Q: What chemical problem does this site on the cytochrome P460 domain-containing protein from Polyangia pose?

A: It mixes greasy helical surfaces with strands and loops bearing polar and charged groups. A binder has to cover the former while leaving the latter with water or suitable partners. All structures and binding effects here are computed, not measured.

Q: The target sequence is MQTRLERLLWIAAMALFAAAAPGCRQDDDPAGADELWTRIQDAKYRAWERAPGYESRKASSAPHGDQVEIFVNDVVAGALDGPAITAWPEGSIVVKDGFDDDGSPHIVAAMEKRGGAWFYAEWDPDGESLYSGAPSICTDCHAAGADMIRAFGFPK

The starting minibinder, our first template, is GFFDRYGKDPRYRDLYDLFVDELRRYEGDYDAIEEFLERLLAGFDKNDPIARRFLHDAFIYVRRQAR

Here is the predicted structure of the unmutated complex.
């Protein structure tokens, strides 16, 4: 308790000390998120193949919801059936539906491999963008994954 | 909602109290509150499930309010 509070006080002090920066928003690309949202909706992503280990809605300790469903596009699905890799192919898309304890929608999150880097997006369930691009809230957690994907590993 | 979910669970109490104090201190300045959350995120173990869940939902709460 006291150790956590002491850390919080030091963090708050550091935040005040470093808060000389302007009040600009982070890496954020809402137009890019809108474009991706449109593509995954048009593709009817909820009919895509489900991620390995997520064949149905499943309780999750991930921050996106108490329960999740995870869908992969044909690029990822094809890669999962192929030989060993160390990076997901260009055009890989993973979409996660996040739900609260009562099963109500919480958020939709997606990541897409573009030009050798991942584009991240999170939306309200109705498609209004929350975060997009490569914000630290996404990249800091995803760094522990297999080429940034945490929910499942590389094939073989 | 956010406050009911996190205000009643003792696992989140320290983070919740800190965040609510910041919301009150900087009422309406959601850019400043987001910068505060970014500094908290940088200071926590990214594998801490309490911090991960709370901070993610706090960032989302702020974005929803700022819209």
């Amino acid at each position: 308790m006291q150790t956590r509070l002491e850390r919080l006080l030091w963090i708050a002090a550091m935040a005040l000390f470093a808060a000389a920066a302007p009040g600009c928003r982070q890496d954020d690309d809402p137009a890019g998120a809108d474009e991706l949202w449109t593509r995954i909706q048009d593709a009817k992503y909820r009919a895509w193949e489900r991620a390995p280990g997520y064949e149905s809605r499943k309780a999750s300790s991930a921050p996106h919801g108490d329960q999740v469903e995870i869908f992969v596009n044909d690029v990822v699905a094809g890669a999962l059936d192929g030989p060993a890799i160390t990076a997901w192919p260009e055009g890989s898309i993973v979409v996660k539906d996040g739900f609260d304890d009562d099963g109500s929608p919480h958020i939709v999150a997606a990541m897409e491999k573009r030009g050798g880097a991942w584009f991240y997006a999170e939306w309200d369930p109705d498609g209004e963008s929350l975060y997009s691009g490569a914000p630290s809230i996404c990249t800091d957690c995803h760094a522990a994954g297999a080429d940034m994907i945490r929910a499942f590993g590389f094939p073989k | 909602g956010f406050f009911d979910r996190y205000g009643k669970d003792p696992r989140y109490r320290d983070l919740y109290d800190l965040f609510v104090d910041e919301l009150r201190r900087y009422e309406g300045d959601y850019d400043a509150i987001e910068e505060f959350l970014e500094r908290l995120l940088a200071g926590f173990d990214k594998n801490d499930p309490i911090a991960r869940r709370f901070l993610h939902d706090a960032f989302i709460y702020v974005r929803r309010q700022a819209r």

What happens with E to F at position 38, in the binder's third helix?

A: Predicted binding is improved, and this mutant becomes the template. The glutamate hydrogen-bonds to target Q26. Phenylalanine gives up that bond but still rests against Q26 and also reaches target Y131 and I137, probably covering a hydrophobic patch.

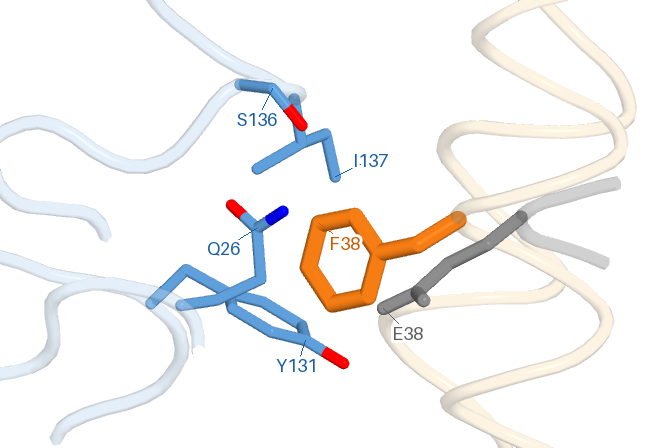
E to F at position 38 beside target Q26, Y131, S136 and I137, with the old side chain gray, the new one orange and target residues blue. Only one of the repeated predictions is pictured each time, with dashes for its possible hydrogen bonds; only those that persist from model to model count as bonds in the text.

Q: And E to R at position 34 with L to V at position 41, in the same helix?

A: The mutant scores far below the template. Arginine only grazes target Y131, losing the glutamate's hydrogen bond, while the shorter valine loses leucine's hold on target S136 and I137. The binder also shifts, and either mutation could be responsible.

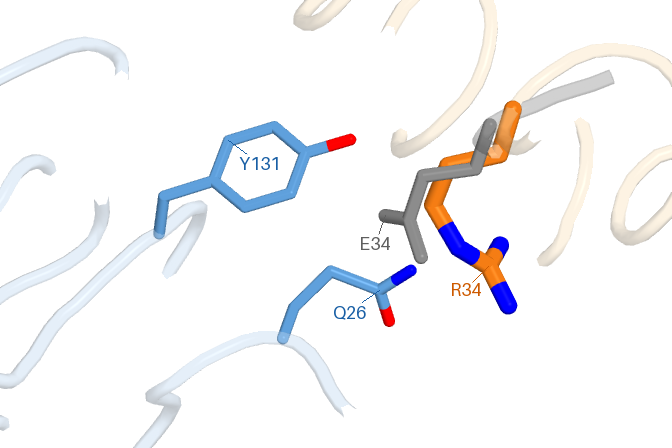
E to R at position 34, with target Q26 and Y131.

Q: What about N to D at position 47?

A: Predicted binding is essentially unchanged, so the template stays. Neither side chain at this loop position makes lasting contact with the target.

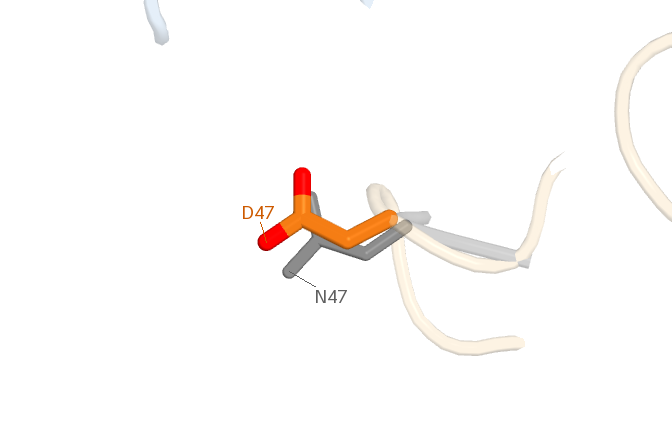
N to D at position 47, with no target residue near enough to draw.

Q: R to E at position 39, in the third helix?

A: It comes out about level in the prediction and is not kept. Arginine lies against target A18; glutamate just brushes target M14 as the binder shifts. A positive charge seems dispensable here.

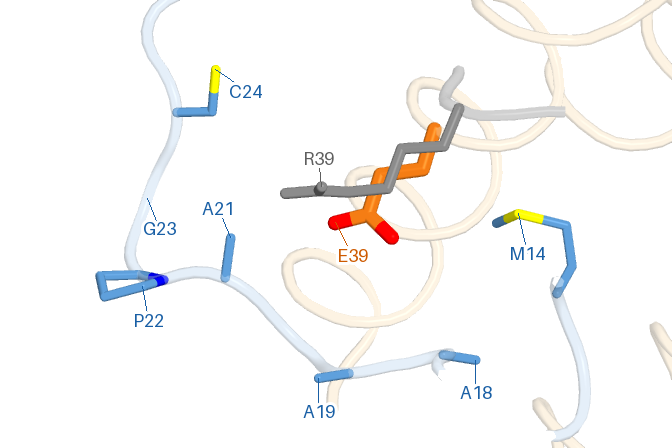
R to E at position 39, near target M14, A18 and A19.

Q: How about E to M at position 34 with F to I at position 59?

A: This mutant is predicted to bind much more weakly. Methionine loses the glutamate's hydrogen bond and packing with target Y131. In the fourth helix, isoleucine still touches Y131 but misses target I137, which phenylalanine reaches. Both losses may matter.

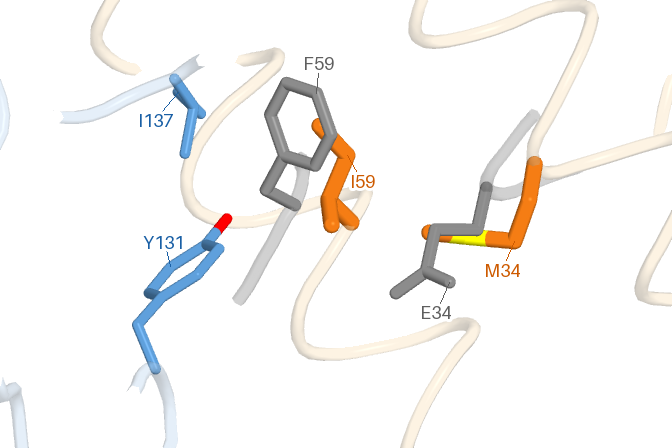
F to I at position 59 and E to M at position 34, with target Y131 and I137.

Q: And F to Y at position 59 alone?

A: Predicted binding is sharply reduced. Both rings sit against target Y131 and I137, so those contacts do not explain it. Perhaps the hydroxyl is costly to bury or crowds its neighbors, since binder H56 loses touch with I137.

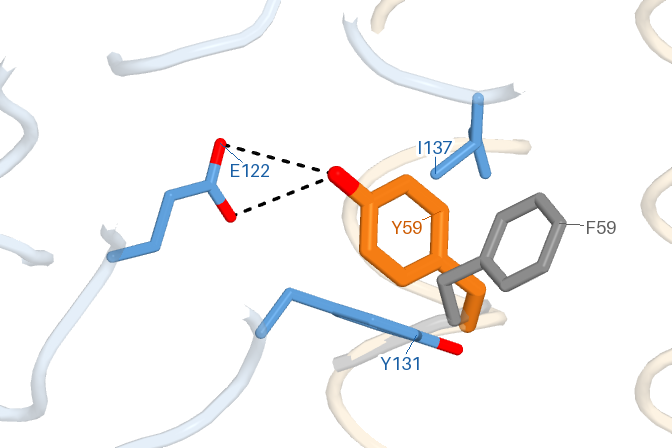
F to Y at position 59, among target E122, Y131 and I137.

Q: F to M at position 38 with R to W at position 39?

A: The pair comes out behind in the prediction. Methionine retains target Q26 but loses the ring's contacts with target Y131 and I137, while tryptophan trades target A18 for M14. The lost ring is a plausible cause, though it is not isolated.

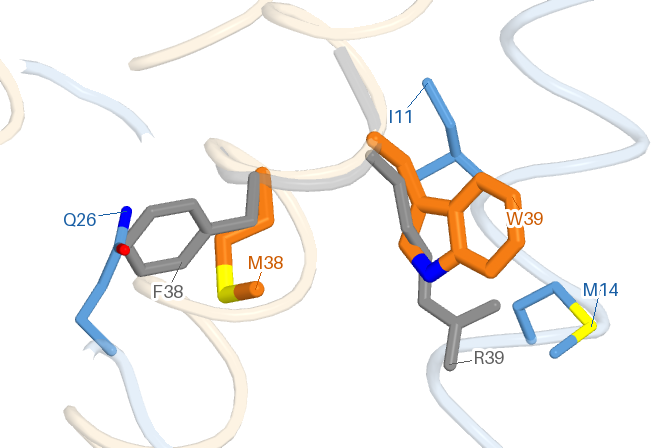
R to W at position 39 and F to M at position 38, with target I11, M14 and Q26 and the old binder overlaid on the new pose.

Q: What does D to Y at position 14 do?

A: The mutant scores about the same, and the template stands. This second-helix aspartate only skims target L8, and tyrosine finds no stable partner.

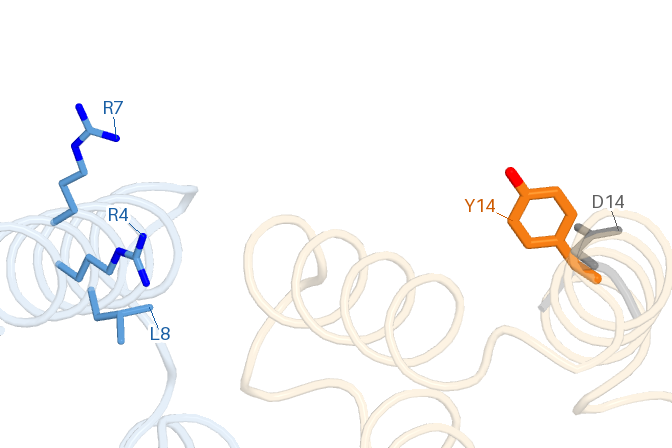
D to Y at position 14, near target R4, R7 and L8.

Q: H to R at position 56, in the fourth helix?

A: It falls far behind in the prediction. Histidine hydrogen-bonds to target E122 and the backbone of target P63, nestling against both and against target H64 and I137. Arginine forms a salt bridge with E122 and still touches P63, but loses the rest. The compact ring's fit apparently outweighs a charge pair.

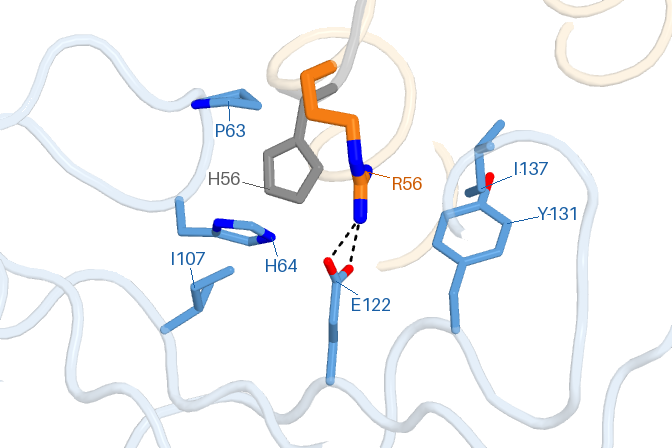
H to R at position 56, among target P63, H64, E122 and I137.

Q: E to K at position 35 with R to L at position 64?

A: Predicted binding is greatly reduced. Position 35 goes from grazing target C24 to no lasting contact. In the fourth helix, leucine swaps the arginine's salt bridge with target D124 for packing against target L130. That lost bridge is the likelier cause, but the mutations are not separated.

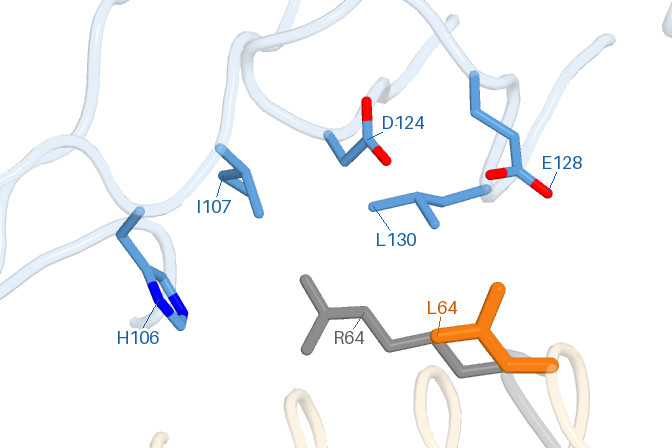
R to L at position 64, near target D124, E128 and L130.

Q: L to H at position 41 with P to E at position 49?

A: This mutant scores above the template and replaces it. Histidine keeps leucine's contact with target I137 and exchanges target S136 for D140, a reasonable neighbor for a polar ring. Early in the fourth helix, glutamate brushes target S61, where proline has no steady partner. Either mutation could supply the gain.

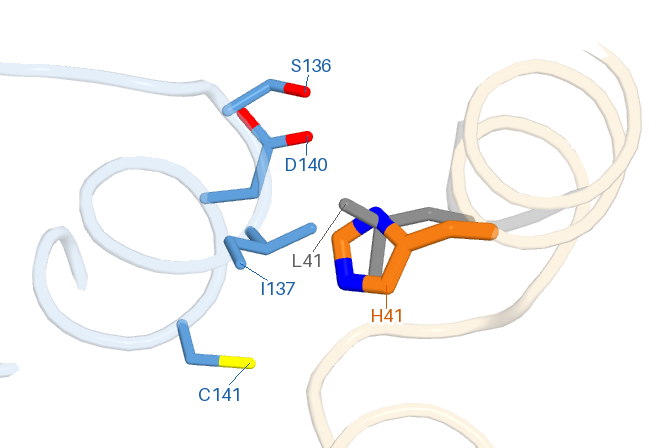
L to H at position 41, beside target S136, I137, D140 and C141.

Q: And R to M at position 52, in the fourth helix?

A: It is predicted to bind more tightly and is carried forward as the template. Arginine touches target C141 but sits near the like-charged target R150. Neutral methionine keeps C141, adds target P63 and presumably relieves the repulsion. Binder E49 also gains a hydrogen bond to target S61.

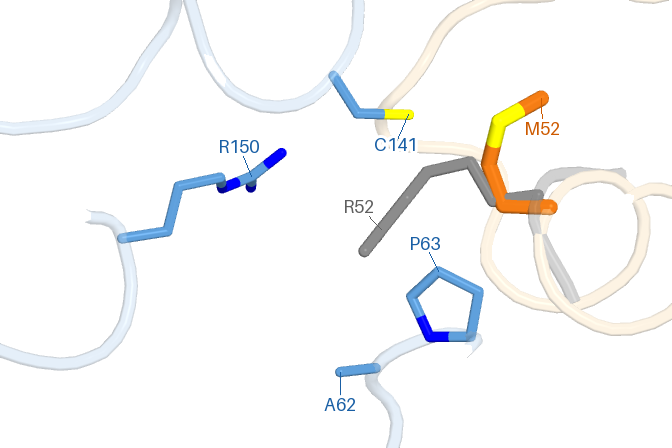
R to M at position 52, with target A62, P63, C141 and R150.

Q: L to F at position 40 with R to M at position 53?

A: The mutant scores below the template. In the third helix, phenylalanine extends leucine's contact with target I11 to target L8, A12 and A15. In the fourth, methionine lies against target A62 and P63, whereas arginine covers P63 and target G65 and forms a salt bridge with target D66. The added packing may not repay the lost bridge.

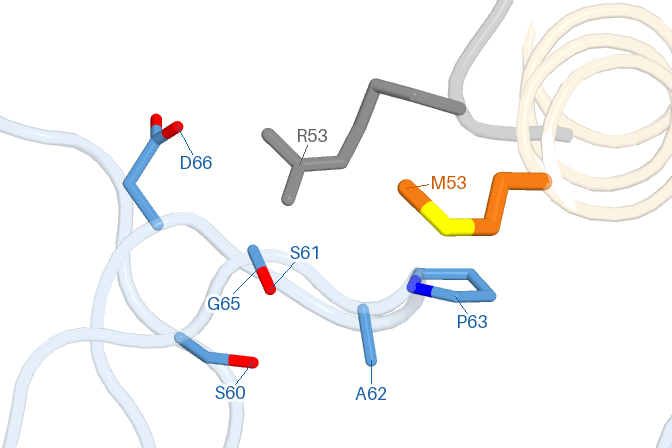
R to M at position 53, near target A62, P63, G65 and D66.

Q: A to S at position 51 with R to E at position 53?

A: Predicted binding is heavily reduced. Alanine and serine both just skim target R4. Glutamate loses the arginine's packing and puts a negative charge beside target D66, probably turning attraction into repulsion.

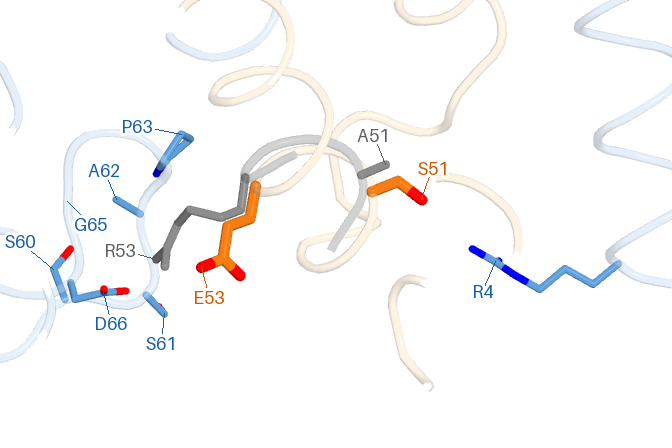
R to E at position 53 and A to S at position 51, with target R4, P63, G65 and D66.

Q: Y to W at position 26 with R to Y at position 53?

A: The pair scores far below the template. In the second helix, tryptophan loses a faint contact with target A19. Tyrosine at 53 lies along target S61, A62 and P63 without the bridge to target D66. That loss recurs in every replacement at 53, though each comes with another mutation.

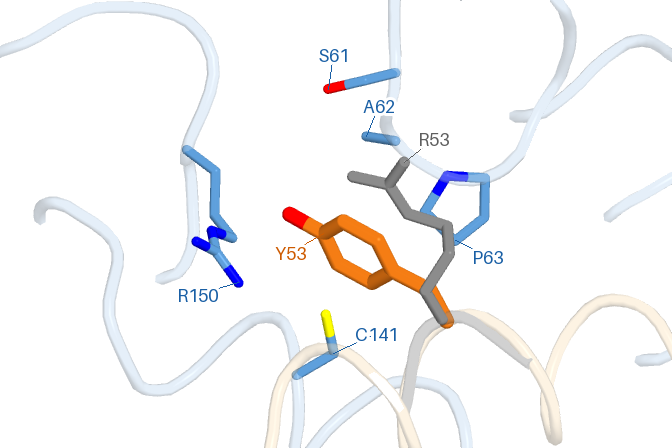
R to Y at position 53, with target S61, A62 and P63 and the old binder overlaid on the new pose.

Q: What about F to E at position 59?

A: Much weaker binding is predicted. Glutamate still touches target Y131 but loses the backbone hydrogen bond to it and the contact with target I137. Binder E34 also lets go of Y131. A charge probably suits this greasy spot poorly.

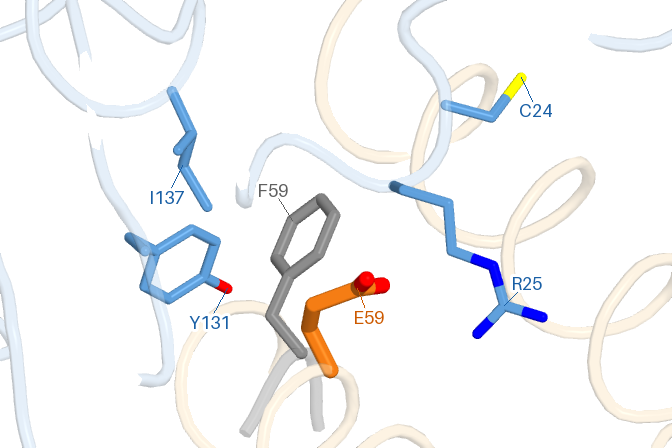
F to E at position 59, with target C24, R25, Y131 and I137.

Q: Which design is best overall?

A: The template carrying E to F at position 38, L to H at position 41, P to E at position 49 and R to M at position 52. It scores far above the start, with a confidently predicted interface.

Its sequence is GFFDRYGKDPRYRDLYDLFVDELRRYEGDYDAIEEFLFRLHAGFDKNDEIAMRFLHDAFIYVRRQAR

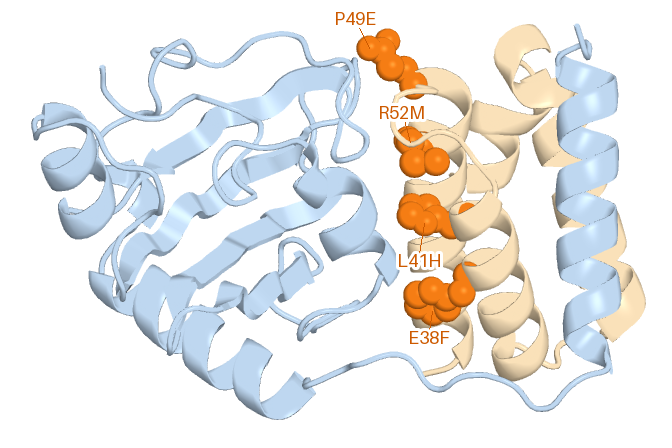
The final complex, with the target pale blue, the binder pale orange and side chains that differ from the start as orange spheres.

Q: So what does this target want from a binder?

A: The predictions favor phenylalanines at binder positions 38 and 59 against target Y131 and I137, histidine at 56 between target P63 and E122, and a neutral, greasy side chain at 52 near target R150. With less certainty, because the evidence comes from paired mutations, they favor glutamate at 34 for target Y131, arginines at 53 and 64 for target D66 and D124, and H41 together with E49.

Binder positions 14, 39 and 47 tolerate the single mutations tried. The predictions argue against like charges near target D66 or R150, arginine at 56, and an acid or even an added hydroxyl at 59.